User: A phenylalanine in a loop near the C-terminus marks this site on an acyl-CoA thioesterase from Alphaproteobacteria. How does the nanobody meet it?

Target: MPADTNPAGDIFGGWLMSQMDLAAGNLAGRVSQGRGATVAVEAMQFLRPVKVGDEVTLYATLKSVGRTSMRIHVDVWARSRFAKEGAKVTDADFVFVALDEDGNSRAIFPGS

Starting nanobody: EVQLVESGGGLVQAGGSLRLSCVASGITSNLFYMAWYRQPPGNERDWVATIIDDLPFYADSVKGRFTVSRDNAKNTLYLQMNSLEPEDTATYYCWDGERNIWGQGTLVTVSS

This is the structural model for those sequences.
């Protein structure tokens, strides 16, 4: 907890980025039916801080699938316990590559 | 336990259309990852189309002629087949990619 916050009680962006990567990776594994690796993170902008105690919700959405790659958009919303509605914290595109047992890229769909 | 039942196959003249249905029973969650395969007489099963969430993907041989779609309210996967060719003759199978479950198949015969 203290290692994940700055002195003012804000959650460090690195922690949030790791949660986004985990969410995107989970979806990538379902799509590719196997191992994957993050190869890029694009277009990330932190619009507002996240405070300790905020309710954080991440949404991962499949944007596209290439022969070996997947593009997954992650949206992050935070709501304080005093707020009726959440506010957007950040979003980004995460690019994953499907891997075989040897760590080489592989096709996601059979016969592709 | 999930079961998949295909229907809508039959005899059709070249250039014609058919719509196949795959009804899923025993579902406790949405049909996230579904596909159509086909097995021509005396041959191996070939990939036809996949739908993941709401994103469709097609084998090159069917692009522009076939459309995969899903109705979550009815737990039903569809394959709209247009401009049918004799080479489309096959038993068509529905597949749930999350659970690795196959239907029993529905025969499509396209006469010249």
């Amino acid at each position: 907890m203290p290692a994940d916050t700055n002195p003012a009680g804000d959650i460090f962006g690195g922690w949030l980025m790791s949660q986004m990567d985990l969410a995107a990776g989970n979806l990538a594994g379902r799509v590719s039916q196997g191992r994957g690796a993050t190869v890029a993170v694009e277009a990330m902008q932190f619009l507002r801080p996240v405070k300790v105690g905020d309710e954080v919700t991440l949404y991962a959405t499949l944007k596209s699938v290439g022969r070996t790659s997947m593009r997954i958009h992650v949206d992050v919303w935070a709501r304080s316990r005093f707020a009726k509605e959440g506010a957007k914290v950040t979003d980004a595109d995460f690019v994953f590559v499907a891997l075989d047992e040897d760590g080489n890229s592989r096709a996601i769909f059979p016969g592709s | 336990e999930v079961q998949l039942v295909e229907s809508g196959g039959g005899l059709v003249q070249a250039g014609g259309s058919l719509r196949l249905s795959c009804v899923a029973s025993g579902i406790t969650s949405n049909l996230f990852y579904m596909a159509w395969y086909r097995q021509p007489p005396g041959n191996e099963r070939d990939w036809v189309a996949t739908i993941i969430d709401d994103l469709p993907f097609y084998a090159d041989s069917v692009k522009g002629r076939f459309t995969v779609s899903r109705d979550n309210a009815k737990n039903t996967l569809y394959l709209q087949m247009n401009s049918l060719e004799p080479e489309d003759t096959a038993t068509y199978y529905c597949w749930d990619g999350e659970r690795n479950i196959w239907g029993q198949g529905t025969l499509v015969t396209v006469s010249s």

Expert: The structures and binding effects here are all computed predictions, not measurements. The binder's Trp47, Thr50, Ile52 and Phe57 gather around that phenylalanine, the target's Phe109. Nearby, the binder's CDR1 rests against a target helix carrying Leu27, Arg30 and Val31, while CDR2 reaches a strand running from Leu62 to Val65.

User: With that design as the current lead, what do Phe32Val and Tyr33Phe do?

Expert: The mutant is predicted to bind much more weakly. In the lead's CDR1, Phe32 lies against the target's Leu27 and Arg30, and Tyr33 hydrogen-bonds to the backbone of target Val31. The mutant has no reliable pose, but losing either the ring or the hydroxyl could loosen its hold on the helix.

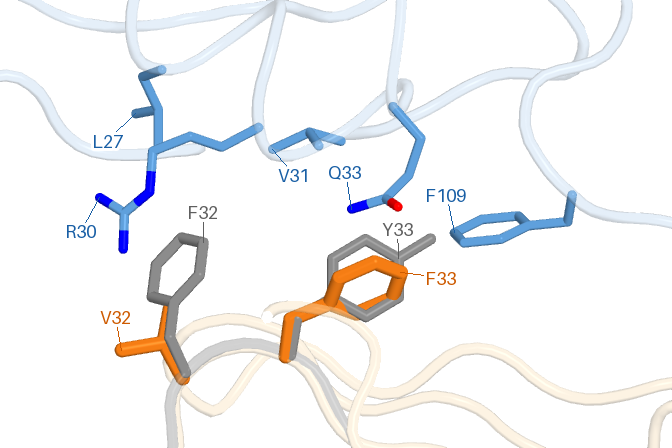
Phe32Val and Tyr33Phe overlaid on the earlier pose, with old side chains gray, new ones orange, and target Leu27, Arg30, Val31, Gln33 and Phe109 blue. These views use one predicted model apiece and draw its polar contacts as dashes; the description keeps to bonds found in a majority of the models.

User: What about Ser29Leu with Phe57Asn?

Expert: This pair is predicted to bind more weakly. The binder's Ser29 has no consistent partner, whereas Phe57 in CDR2 covers the target's Val65 and Phe109. Small, polar asparagine probably suits that greasy patch poorly, though the mutant's placement is uncertain.

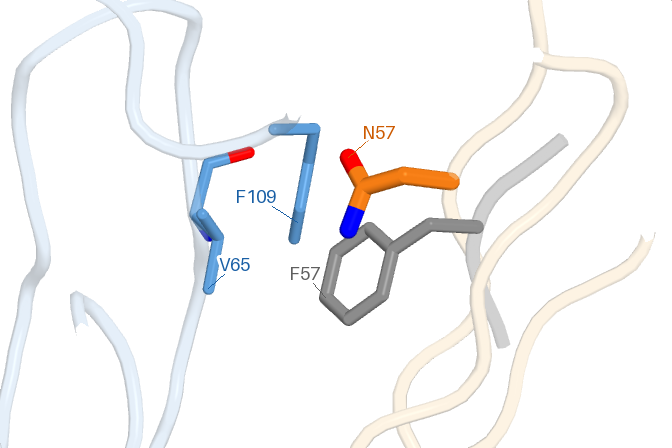
Phe57Asn beside target Val65 and Phe109.

User: And Tyr33Phe with Phe57Leu?

Expert: Much weaker binding is predicted. No dependable pose emerges, but phenylalanine lacks the hydroxyl for bonding to target Val31, and leucine offers less surface to target Val65 and Phe109. Either could contribute.

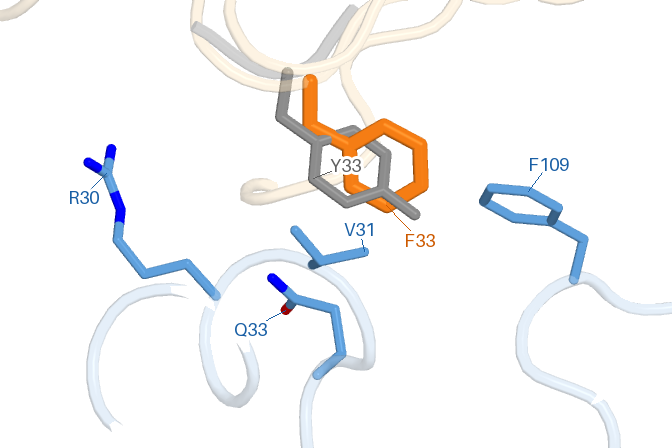
Tyr33Phe among target Arg30, Val31, Gln33 and Phe109.

User: How do Thr50Ser and Leu55Phe fare?

Expert: Together they are predicted to make the nanobody bind far more weakly. In the lead's CDR2, Thr50 touches target Phe109, and Leu55 meets target Leu62 and Lys63. Serine gives up a methyl group and phenylalanine may crowd the strand, but without a trustworthy pose these are guesses.

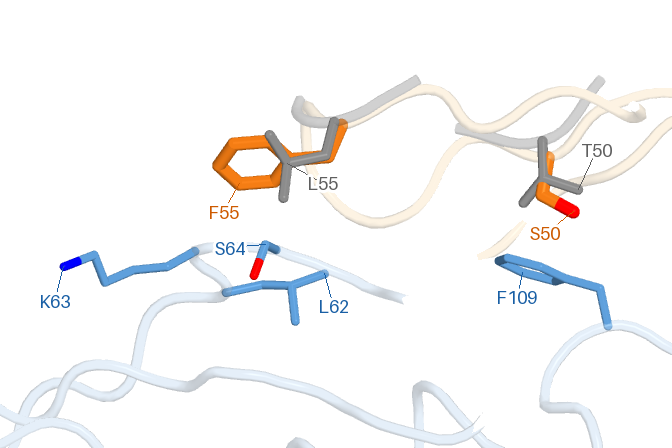
Thr50Ser and Leu55Phe with target Leu62, Lys63, Ser64 and Phe109.

User: What if Asp53Gly accompanies Phe57Asn?

Expert: That mutant is expected to bind much more weakly, and it cannot be placed with confidence. The ring over target Val65 and Phe109 is again missing. The binder's Asp53 has no steady partner, so contacts don't explain why this drop exceeds the one alongside Ser29Leu; glycine may make CDR2 too flexible.

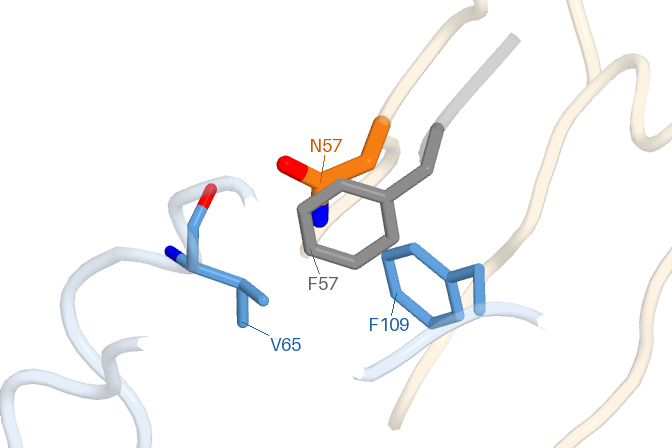
Phe57Asn next to target Val65 and Phe109.

User: What happens with Ile52Tyr and Leu55Tyr?

Expert: Predicted binding is far weaker. The lead's Ile52 nestles among the target's Val31, Leu62 and Phe109, where helix, strand and loop converge, and its Leu55 lies along the strand. Two bulky tyrosines may not fit there, although no clear pose confirms a clash.

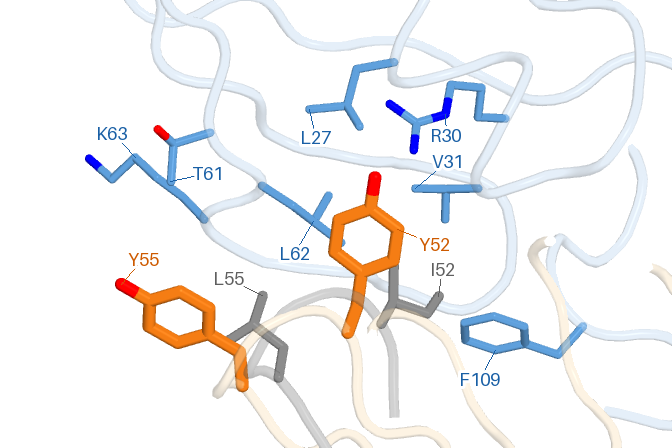
Ile52Tyr and Leu55Tyr with target residues including Val31, Leu62, Lys63 and Phe109.

User: And Phe32Trp with Glu98Asp?

Expert: This mutant is predicted to bind more tightly and becomes the current lead, carrying both mutations forward. Trp32 keeps phenylalanine's contacts with target Leu27 and Arg30 and also reaches Val31. In CDR3, the shorter Asp98 preserves glutamate's salt bridge to target Arg30. Broader coverage of the helix is a plausible reason, but neither mutation is tested alone.

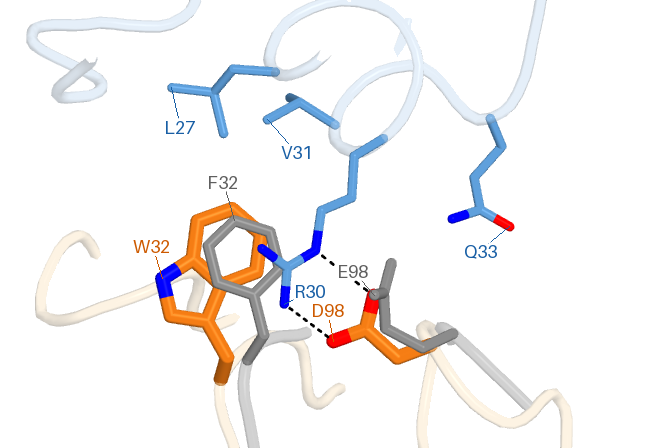
Phe32Trp and Glu98Asp against target Leu27, Arg30, Val31 and Gln33.

User: From there, what do Phe57Tyr and Gly97Ala do?

Expert: Tighter binding is predicted, so both join the current lead. Tyr57 still covers target Val65 and Phe109, and it adds a hydrogen bond to the Val65 backbone. In CDR3, Ala97 only grazes target Gln33, to which Gly97 made a backbone hydrogen bond, and the binder's Tyr33 loses touch with that glutamine too. The new bond may outweigh those losses, though alanine could also help by stiffening its loop.

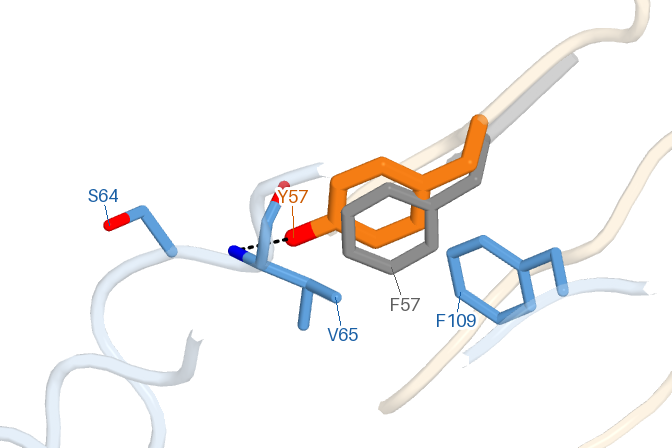
Phe57Tyr beside target Ser64, Val65 and Phe109.

User: How about Tyr57Pro with Asp98Glu?

Expert: The mutant is predicted to bind much more weakly. Pro57 retains contact with target Phe109 but loses both the packing and the hydrogen bond at Val65. Glu98 keeps the salt bridge, while the binder's Trp32 slips off target Val31. New contacts, from binder Tyr37 to the backbone of target Pro110 and from binder Leu55 to target Ser64 and Val65, apparently fail to compensate.

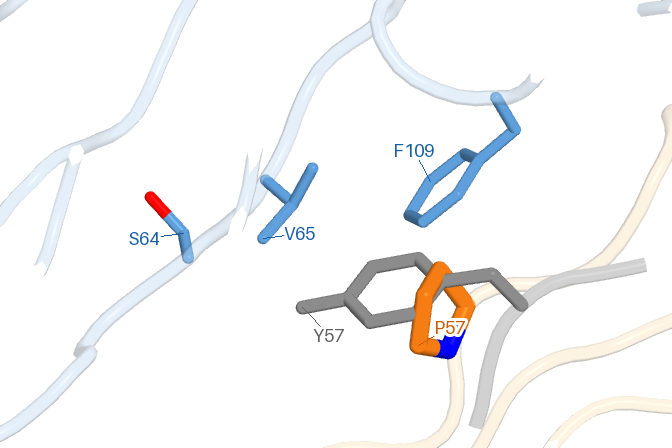
Tyr57Pro with target Ser64, Val65 and Phe109.

User: What do Leu55Asp and Asp98Gln give?

Expert: They give far weaker predicted binding, with no settled pose. Aspartate puts a charge where Leu55 meets the target's nonpolar Leu62, and neutral glutamine cannot replace the salt bridge to target Arg30. Both are plausible costs.

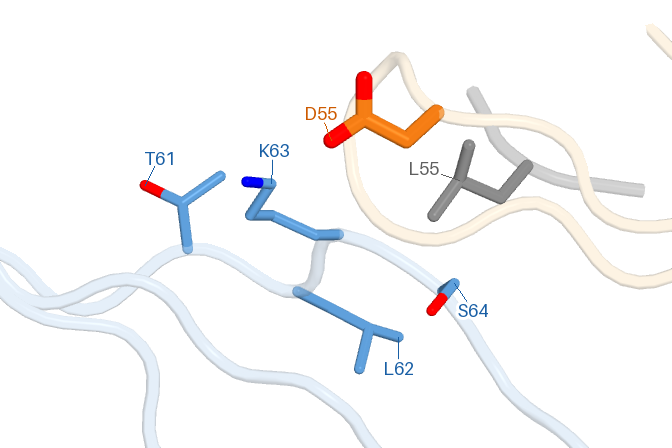
Leu55Asp along target Thr61, Leu62, Lys63 and Ser64.

User: And Trp32Phe with Tyr57Phe?

Expert: This version is expected to bind more weakly. Phe32 still meets target Leu27 and Arg30 but falls short of Val31. Phe57 keeps its packing against target Val65 and Phe109 but loses the backbone hydrogen bond. That fits a benefit from the larger ring, the hydroxyl or both.

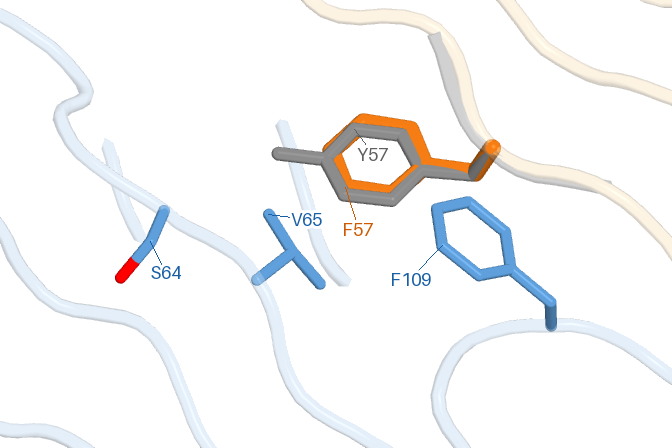
Tyr57Phe near target Ser64, Val65 and Phe109.

User: What about Trp32Glu with Tyr57Val?

Expert: Weaker binding is predicted. Glu32 merely brushes target Arg30 where tryptophan covered the helix, and Val57 touches target Val65 and Phe109 without the hydrogen bond. The binder's Tyr37 also leaves target Pro110. Partial compensation may come from binder Asp53, now salt-bridged to target Arg30, and binder Tyr33, now against Arg30 and Phe109.

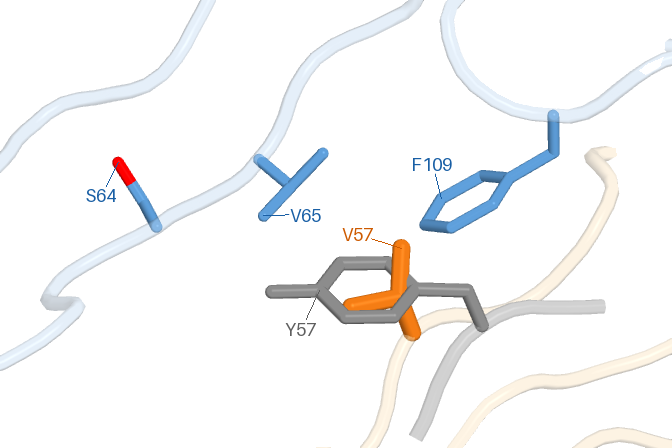
Tyr57Val beside target Ser64, Val65 and Phe109.

User: How does Tyr33Phe fare with Tyr57Trp?

Expert: The pair is predicted to bind much more weakly. Trp57 keeps tyrosine's contacts, including the bond to the target's Val65 backbone. Phe33 touches target Val31 and Gln33 but cannot hydrogen-bond to the Val31 backbone. That points toward the missing hydroxyl, consistent with the earlier Tyr33Phe mutants, though tryptophan's bulk may also cost something.

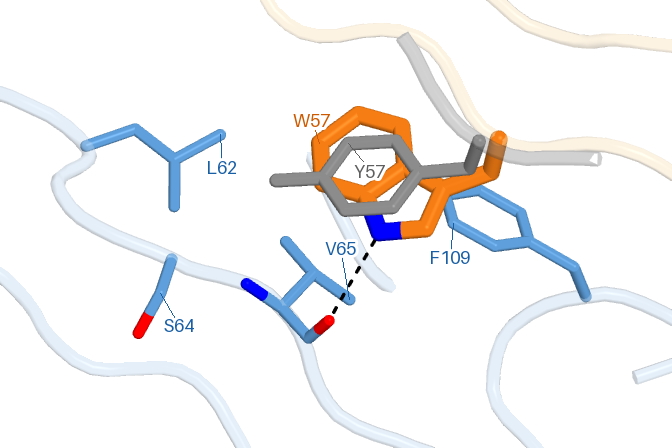
Tyr57Trp with target Leu62, Ser64, Val65 and Phe109.

User: And Trp32Phe with Ala97Gly?

Expert: Binding is predicted to be weaker. Phe32 again misses target Val31. Gly97, like alanine, only skims target Gln33, so its earlier hydrogen bond does not return, although binder Tyr33 regains contact with that glutamine. Reduced helix coverage is a likely contributor.

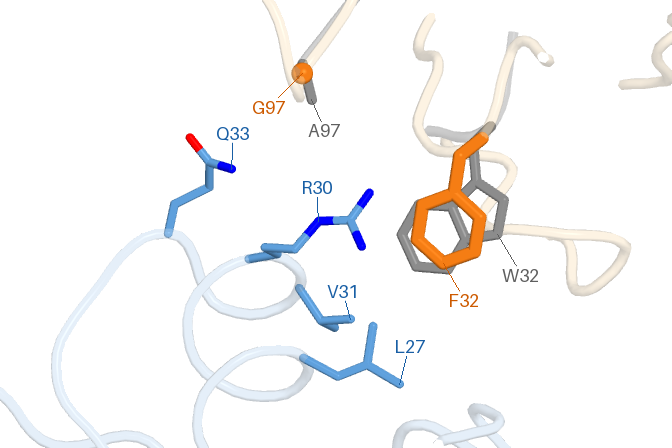
Trp32Phe and Ala97Gly with target Leu27, Arg30, Val31 and Gln33.

User: What happens with Tyr33Asp and Ile52Leu?

Expert: The nanobody is predicted to bind far more weakly, and in a different pose. Asp33 forms a salt bridge with target Arg30 in place of tyrosine's hold on Val31. Leu52 also rests on Arg30, away from the target's Val31, Leu62 and Phe109. The new charge pair seems a poor trade for that nonpolar cluster and the backbone bond.

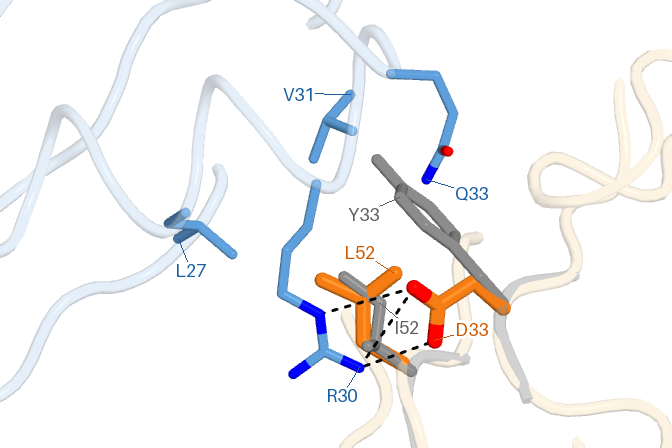
Tyr33Asp and Ile52Leu, with the old binder overlaid on the new pose, near target Leu27, Arg30, Val31 and Gln33.

User: What about Tyr57Asn with Asp98Asn?

Expert: Much weaker binding is expected. Asn57 touches target Phe109 but lets go of Val65, and uncharged Asn98 loses the salt bridge to target Arg30 without finding another partner. Binder Trp32 and Tyr37 also lose target Val31 and Pro110 respectively, suggesting a wider loosening.

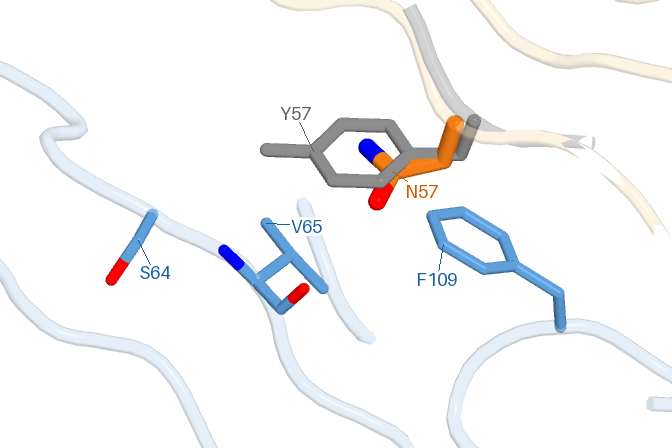
Tyr57Asn next to target Ser64, Val65 and Phe109.

User: Which design is best overall?

Expert: The one carrying Phe32Trp, Phe57Tyr, Gly97Ala and Glu98Asp. It is predicted to bind much more tightly than the starting nanobody, with moderate confidence in the modelled interface.

Final nanobody: EVQLVESGGGLVQAGGSLRLSCVASGITSNLWYMAWYRQPPGNERDWVATIIDDLPYYADSVKGRFTVSRDNAKNTLYLQMNSLEPEDTATYYCWDADRNIWGQGTLVTVSS

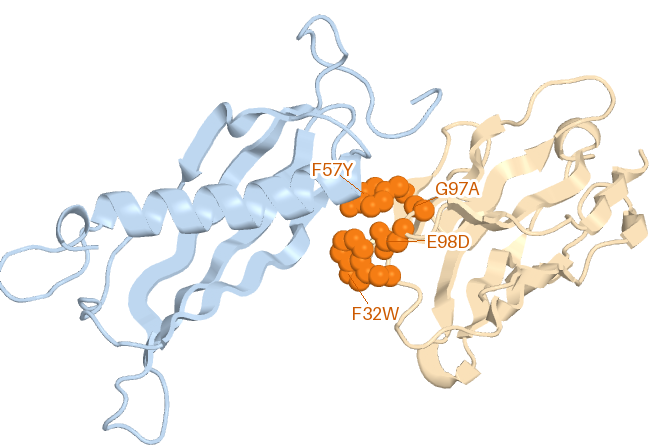
The final complex, with the target pale blue, the binder pale orange and the side chains that differ from the start as orange spheres.

User: What does this target want from a binder?

Expert: The predictions favor a nonpolar centre flanked by aromatic residues that hydrogen-bond to the target's backbone. Because the mutations come in pairs, each position's role is an inference.

In the centre, the binder's Trp47, Thr50 and Ile52 surround target Phe109, with binder Leu55 on target Leu62 and binder Tyr37 on target Pro110. Tyrosines are favored at binder positions 33 and 57, where they both pack against and bond to target Val31 and Val65 respectively. Along the helix, the predictions favor a broad tryptophan at binder position 32 and an acid at 98, aspartate in the best design, to pair with target Arg30. The binder's Ala97 makes little direct contact.

The changes to avoid in the binder, on these predictions, are removing the hydroxyl at 33, shrinking 32 or 57, neutralizing 98, placing bulky rings at 52 or 55, and putting an acid at 55.